A tyrosine on one strand of the target lies against two helices of the starting binder, beside a hydrophobic patch edged with charged residues. The target is a DUF6318 domain-containing protein from Promicromonosporaceae, and the binder is a 66-residue miniprotein.

Target sequence: MVIKPARPAAMDDDGPAGAEAAARYFLELDSYMQATGDTTEWEAMSHQSCEFCAKRRDQARQIAANGDIFSGGVSSVQVVDTYVQEPTTGLWPVDLELHESATTITDDSGEAVYRNAANSHRTIVKVGRRDNQWVIVVVGHAAS

Starting binder: MESLEENAGFDQETQLKAYEILRKYKDSGGDVRKLSYEEIIFLLIFLPDEMRREFLRRLAEAEERR

A model of the two together, with the target as the first chain:
Amino acid sequence: MVIKPARPAAMDDDGPAGAEAAARYFLELDSYMQATGDTTEWEAMSHQSCEFCAKRRDQARQIAANGDIFSGGVSSVQVVDTYVQEPTTGLWPVDLELHESATTITDDSGEAVYRNAANSHRTIVKVGRRDNQWVIVVVGHAAS
Amino acid sequence: MESLEENAGFDQETQLKAYEILRKYKDSGGDVRKLSYEEIIFLLIFLPDEMRREFLRRLAEAEERR
Repeated sequence: MVIKPARPAAMDDDGPAGAEAAARYFLELDSYMQATGDTTEWEAMSHQSCEFCAKRRDQARQIAANGDIFSGGVSSVQVVDTYVQEPTTGLWPVDLELHESATTITDDSGEAVYRNAANSHRTIVKVGRRDNQWVIVVVGHAAS
Repeated sequence: MESLEENAGFDQETQLKAYEILRKYKDSGGDVRKLSYEEIIFLLIFLPDEMRREFLRRLAEAEERR
């Protein structure tokens, strides 16, 4: 039973608090998308230039196409800082720690195809606005 | 500055590629000959330790079935 994360009210803020809420919500959508194949909200929030966003969407589609089952991989986010809005791009850089629970992808007989342990890593998410909605433009990883 | 490869998770491009290779291997009925040398090396380098050990175990079993 996978529950779609609710859109947080904090995303209605058009400043840094809204950007932080959008980054967190977007990352939390990932495991829902992978588990269900429902890419609708992820795609709605993904800017066309976001390679990370496109790659995760493609994985969700591939898992669904193979009839495999994605379990776990649940993101929890600790925001470290939200930097000043970039003057040239208008993007809010949100610096965060991303914690992901263990992931299993199994086939329709229950055999594991892929597993990964729980992990944590530092992530920069750059969030912009388009038509009064938040969009994710960059998700970058840094080893720490 | 400590080594980062033991801390586990790898980037999403690596996860996608590992899944694709493992799915191909599984679809072949576990036939190592369907994987290229480069694909095998990729798995040996980039799979999480648990998966790598399992893959090595399966490779050994395939060798025994000559």

That tyrosine is the target's Tyr114, and most of the binder's contacts come from its second helix. Each candidate adds binder mutations to the template, the best design so far. All structures and outcomes here are computed predictions, untested by experiment.

## Positions 10, 19 and 26

The first candidate changes phenylalanine 10 to isoleucine, tyrosine 19 to tryptophan and lysine 26 to glutamate. Phe10 touches target Tyr114. Tyr19 rests against target Ile63, Ile105 and Val113 and hydrogen-bonds to Asn66 and Asp68, while Lys26 forms salt bridges with target Asp107 and Glu111.

Under this variant, interaction is predicted to be strongly disfavoured, and the template stays. No reliable pose emerges. Tryptophan lacks tyrosine's hydroxyl and Glu26 would face two acids, so either could be responsible.

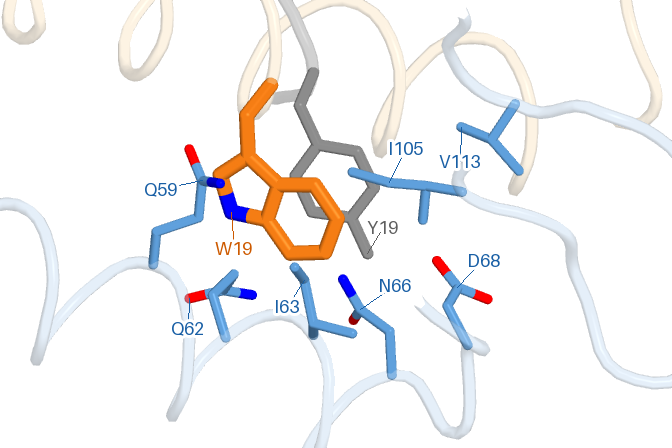
Tyrosine 19 to tryptophan, overlaid on the template's pose near Ile63, Asn66 and Asp68, with the old side chain gray, the new orange and target residues blue. Here and below, any dashes link polar atoms that lie close in one sampled model; a bond that most other predictions lack is treated as absent in the text.

## Position 22

Leucine 22 to isoleucine alters a residue touching target Val113 and Tyr114. For predicted binding, the mutation is inconsequential and is not kept. Ile22 reaches only Val113, suggesting that the Tyr114 contact is dispensable here.

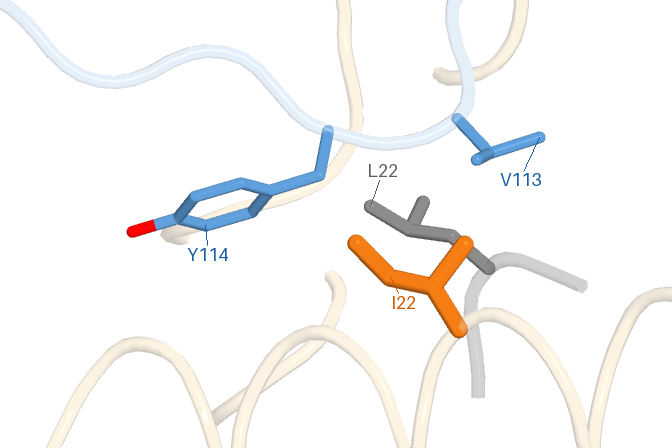
Leucine 22 to isoleucine beside target Val113 and Tyr114.

## Positions 8, 10, 23 and 26

Next come alanine 8 to histidine, phenylalanine 10 to leucine, arginine 23 to alanine and lysine 26 to arginine. Ala8 has no steady contact, while Arg23 pairs with target Asp68 and hydrogen-bonds to the Asn66 backbone.

With these mutations, the binder is expected to hold the target less firmly, so they are dropped. Its placement is uncertain. Arg26 preserves the charge, making the removal of Arg23's bonds a plausible cause.

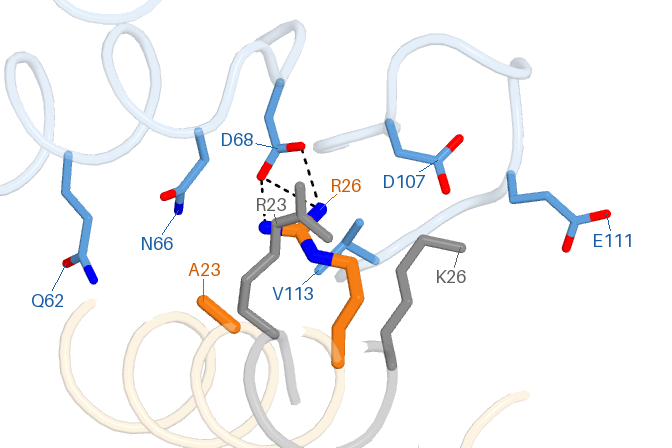
Arginine 23 to alanine and lysine 26 to arginine near target Asp68, Asp107 and Glu111.

## Position 50

Glutamate 50 to alanine replaces a salt-bridge partner of target Arg115. The sequence containing it is predicted to bind about as tightly, and the template stands. Ala50 makes no lasting contact, so the bridge probably contributes little, as is common where water competes for charges.

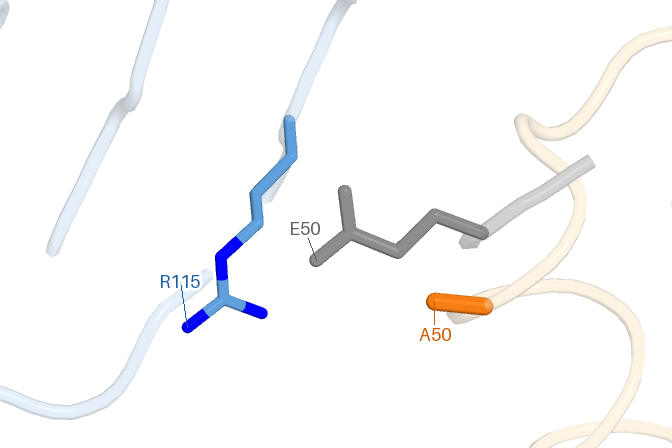
Glutamate 50 to alanine beside target Arg115.

## Positions 4, 19 and 26

Leucine 4 to phenylalanine, at a position without steady contact, joins tyrosine 19 to histidine and lysine 26 to glutamate, at the hydrophobic patch and the acidic pair. This form is predicted to grip far less tightly and is discarded. It has no dependable pose. Histidine may be too short to bridge the patch and its polar rim, and Glu26 again brings like charges together.

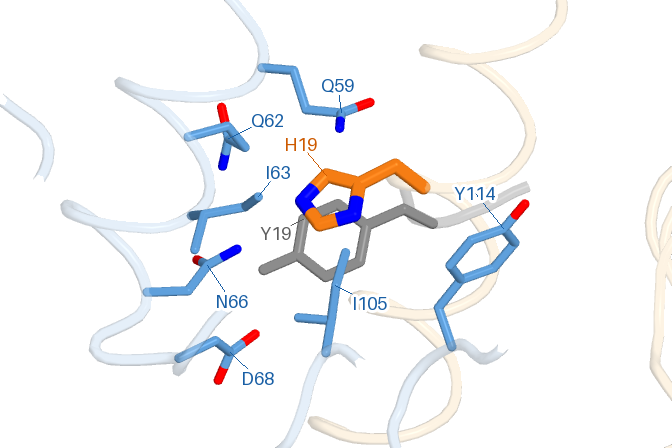
Tyrosine 19 to histidine, overlaid on the template's pose near target Ile63, Asn66 and Asp68.

## Positions 15, 19, 26 and 58

This candidate changes glutamine 15 to leucine, tyrosine 19 to glutamine, lysine 26 to asparagine and arginine 58 to asparagine. Gln15 hydrogen-bonds to target Arg56 and Gln59 and touches Tyr114, whereas Arg58 has no regular partner.

Interaction is predicted to be strongly disfavoured, and nothing carries forward. The binder cannot be placed with confidence, perhaps because three bonding side chains disappear together.

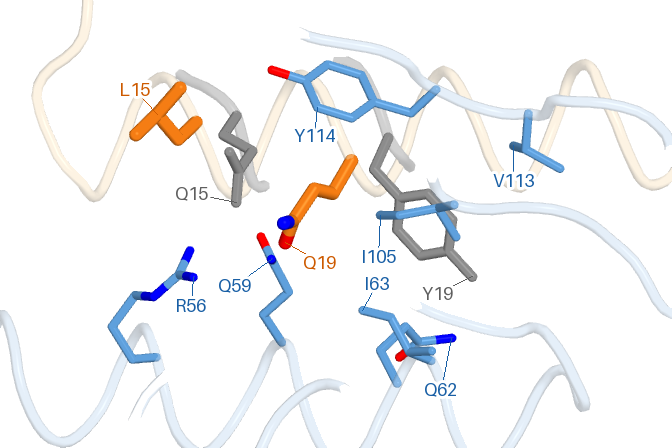
Glutamine 15 to leucine and tyrosine 19 to glutamine, overlaid on the template's pose near target Arg56, Gln59 and Ile63.

## Positions 15, 26 and 51

Glutamine 15 to leucine returns with lysine 26 to leucine and methionine 51 to glutamine. Met51 lies against target Tyr114 and Arg115. For predicted binding, the combination is harmful and is set aside. The pose is unresolved, but leucine side chains can supply neither Gln15's hydrogen bonds nor Lys26's salt bridges, which may explain the loss.

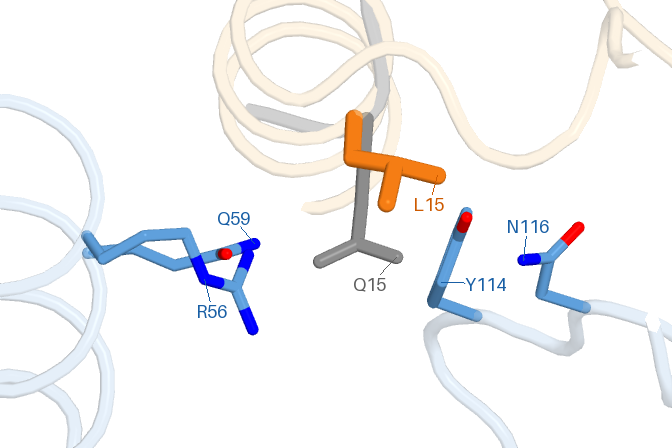
Glutamine 15 to leucine near target Arg56, Gln59 and Tyr114.

## Position 11

Aspartate 11 to proline alters a residue at the start of the second helix with no steady target contact. With this mutation, the binder is predicted to hold the target far more firmly, and it becomes the template.

Pro11 meets target His121, and binder Phe10 now sits among target Phe52, His121, Val139 and His141. Proline restricts the backbone and suits a helix's first turn, so it may steady this segment against the target.

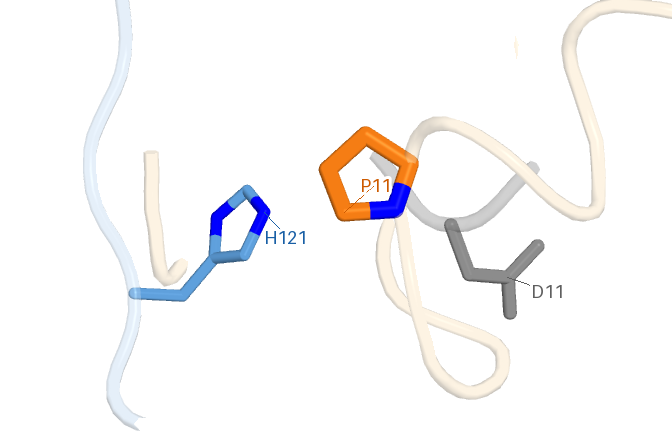
Aspartate 11 to proline beside target His121.

## Position 16

Leucine 16 to alanine trims a side chain now touching target Asp58 and Gln59. The resulting sequence is expected to bind with roughly unchanged tightness and is not adopted. Ala16 retains the Gln59 contact and a backbone hydrogen bond to it, so bulk seems unnecessary.

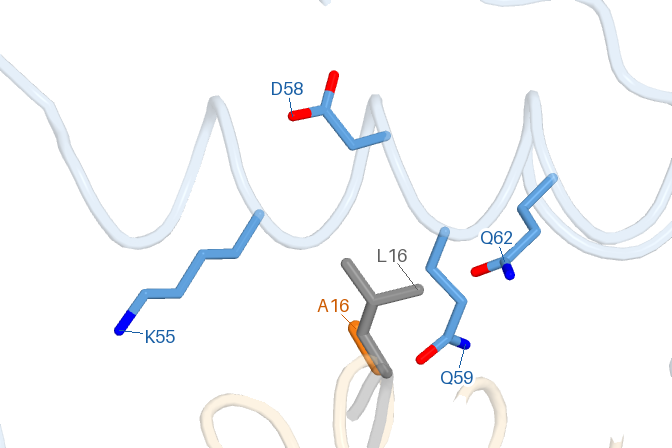
Leucine 16 to alanine near target Asp58 and Gln59.

## Positions 7, 10, 12 and 46

The mutations are asparagine 7 to arginine, phenylalanine 10 to glycine, glutamine 12 to leucine and phenylalanine 46 to tyrosine. Asn7 and Phe46 lack steady contacts, and Phe10 has the broad footing just described. Gln12 touches target Phe52 and Arg56 and hydrogen-bonds to Glu100 and His121.

This form is predicted to grip about as tightly, leaving the template unchanged. Gly10 only grazes target His141, while Leu12 lies against Phe52, Arg56 and Glu100. Either the phenyl ring matters little or another mutation offsets its loss.

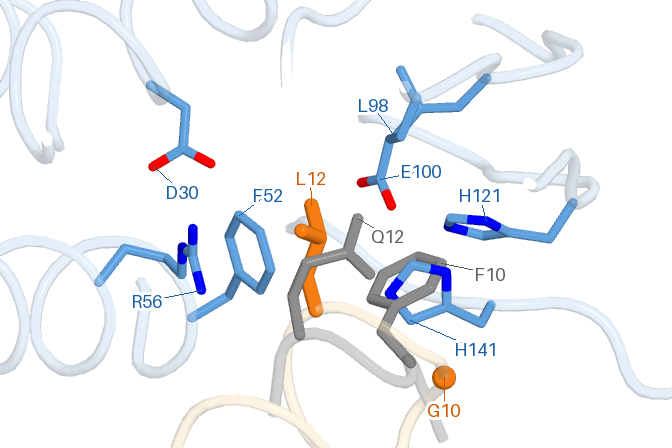
Phenylalanine 10 to glycine and glutamine 12 to leucine near target Phe52, Arg56 and His141.

## Positions 15, 16, 19 and 54

Glutamine 15 to glutamate, leucine 16 to isoleucine and tyrosine 19 to valine alter the helix face along target Gln59 and Ile63. Glutamate 54 to methionine replaces another partner of target Arg115.

Under this variant, predicted interaction is strongly disfavoured, so the template remains. Glu15 pairs with target Arg56, Ile16 touches Lys55, Arg56 and Gln59, and Met54 finds no partner. Val19 reaches Ile105 and Tyr114 but loses both hydrogen bonds, making it the likeliest cause.

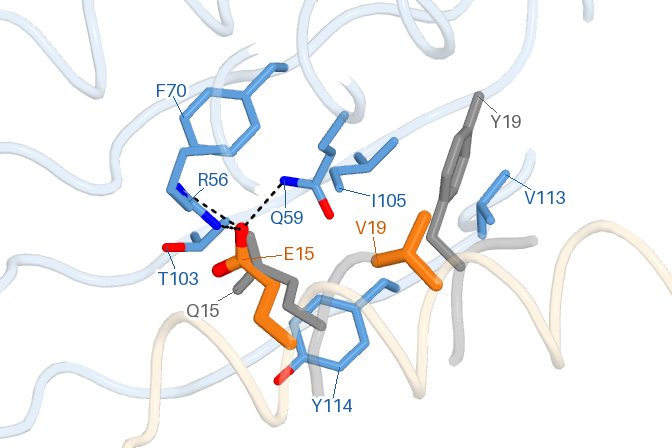
Glutamine 15 to glutamate and tyrosine 19 to valine near target Arg56, Ile105 and Tyr114.

## Positions 8, 10 and 12

Alanine 8 to asparagine, at a position without contacts, accompanies phenylalanine 10 to proline and glutamine 12 to leucine, both neighbours of target Phe52 and His121. For predicted binding, the set is beneficial and becomes the template.

Asn8 makes a backbone hydrogen bond to target His121, and binder Asn7 bonds backbone to backbone with target Ser120. Pro10 makes only light contact, while Leu12 covers Phe52 and Arg56. A stiffer loop may help, though no single mutation can be credited.

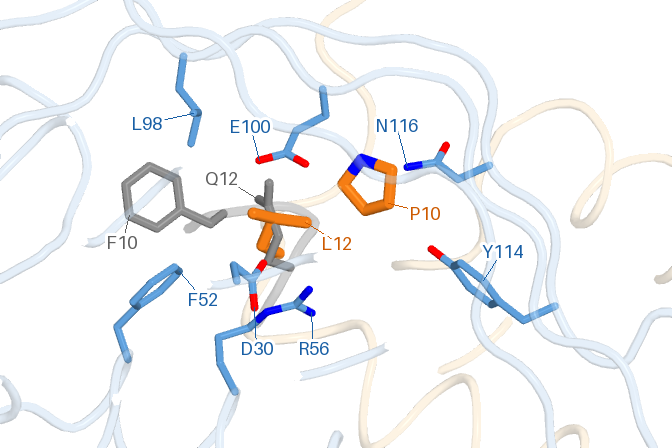
Phenylalanine 10 to proline and glutamine 12 to leucine near target Phe52, Arg56 and Tyr114.

## Positions 11, 12, 19 and 23

This candidate changes proline 11 to arginine, leucine 12 to arginine, tyrosine 19 to glutamine and arginine 23 to lysine. Pro11 now brushes target His121 and His141, Leu12 borders Arg56, and Tyr19 and Arg23 both bond to Asn66 and Asp68.

The binder is expected to hold the target far less firmly, and the candidate is dropped. No trustworthy pose is found. Losing the proline and tyrosine could each hurt, as could repulsion between Arg12 and target Arg56.

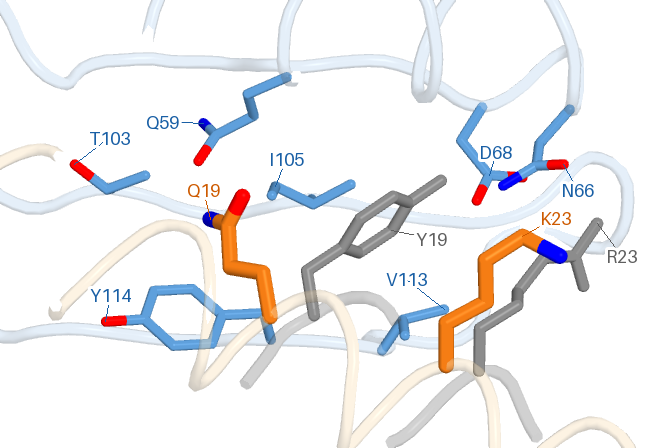
Tyrosine 19 to glutamine and arginine 23 to lysine, overlaid on the template's pose near target Asn66, Asp68 and Ile105.

## Positions 12, 13 and 50

Leucine 12 to tyrosine and glutamate 13 to leucine alter two residues touching target Phe52, while glutamate 50 to leucine replaces a partner of Arg115. This sequence is predicted to bind more loosely and is not retained.

Tyr12 extends to target Leu98 and Glu100, Leu13 skims Lys55 and His141, and Leu50 lies along Arg115 to Ala117. The backbone bond to Ser120 disappears, so the added contacts may come at the loop's expense.

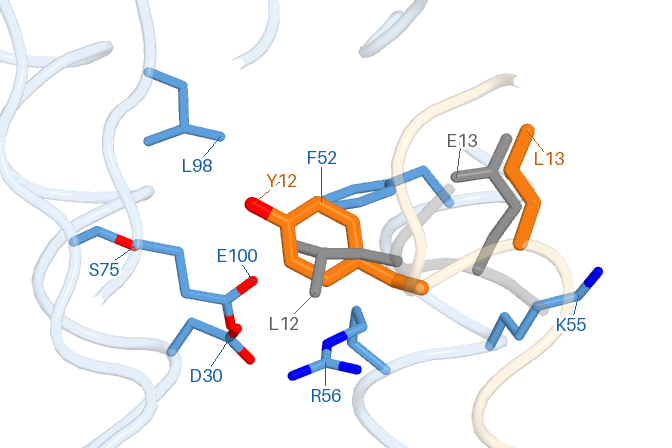
Leucine 12 to tyrosine and glutamate 13 to leucine near target Phe52, Lys55 and Leu98.

## Position 63

Glutamate 63 to alanine affects a fourth-helix residue with no steady target contact. This form is predicted to grip less tightly, and the template stays. Ala63 makes no contact either, so the interface does not explain the result.

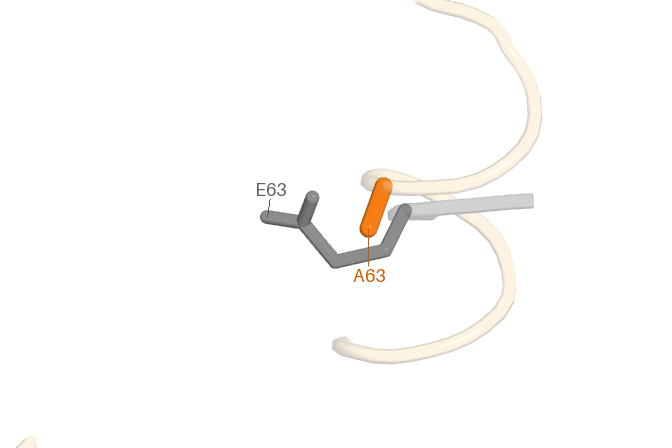
Glutamate 63 to alanine, with no target residue close enough to draw.

## Positions 9, 15, 16 and 54

Here the mutations are glycine 9 to leucine, glutamine 15 to glutamate, leucine 16 to alanine and glutamate 54 to arginine. Gly9 makes a backbone hydrogen bond to target His121, Gln15 and Leu16 meet Gln59, and Glu54 pairs with Arg115.

Under this variant, interaction is predicted to be favoured, and it becomes the template. The pose shifts, bringing binder Pro10 onto target Phe52 and Gly140. Glu15 forms a salt bridge with Arg56 while still bonding to Gln59, Ala16 touches Lys55 and Gln59, Arg54 bonds to the Ala112 backbone, and Leu9 grazes His141. The new charge pair may contribute, but its effect is not isolated.

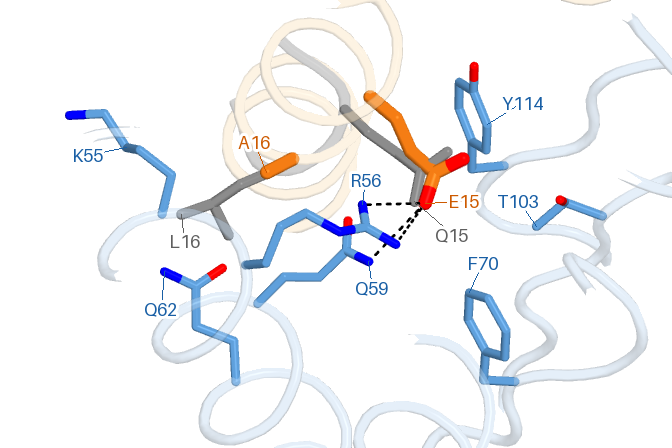
Glutamine 15 to glutamate and leucine 16 to alanine near target Lys55, Arg56 and Gln59.

## Positions 7, 10 and 48

Asparagine 7 to tryptophan, at a position now without contacts, comes with proline 10 to serine and proline 48 to lysine. Pro10 sits against target Phe52 and Gly140, and Pro48 against Tyr114 and Asn116.

For predicted binding, these mutations are very harmful and are discarded. The pose becomes uncertain, possibly because two loops lose both rigidity and nonpolar contact.

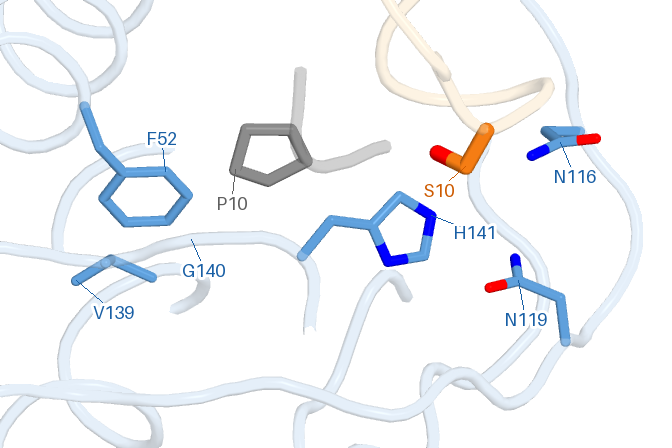
Proline 10 to serine, overlaid on the template's pose near target Phe52 and Gly140.

## What this target wants

The best design carries Asn8, Leu9, Pro10, Pro11, Leu12, Glu15, Ala16 and Arg54. It has a confidently modelled interface and is predicted to bind far better than the start.

Final binder: MESLEENNLPPLETEAKAYEILRKYKDSGGDVRKLSYEEIIFLLIFLPDEMRRRFLRRLAEAEERR

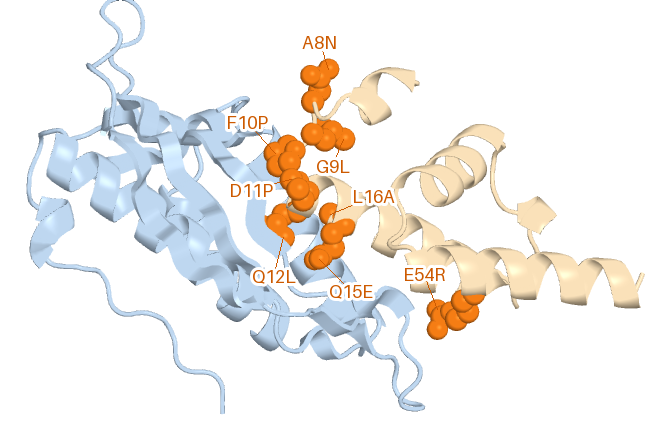
The final complex, with the target pale blue, the binder pale orange and side chains that differ from the start as orange spheres.

The predictions favour a second helix that begins rigidly, with Pro11, the only mutation to give a gain alone, against target His121. Binder Pro10 and Leu12 provide nonpolar cover for target Phe52. Position 15 suits a hydrogen-bonding side chain, glutamate in the best design, facing target Arg56 and Gln59, and position 16 can be small.

Further along, they favour Tyr19 spanning the hydrophobic patch and its polar rim, Arg23 beside target Asp68, and Lys26 between target Asp107 and Glu111. Binder Pro48 and Met51 rest on target Tyr114, while positions 22 and 50 tolerate some change.

Every candidate replacing Tyr19, Arg23 or Lys26 fares worse, although always with other mutations present. The predictions argue against those replacements, especially an acid at 26, against leucine at 15, and against giving up the interface prolines.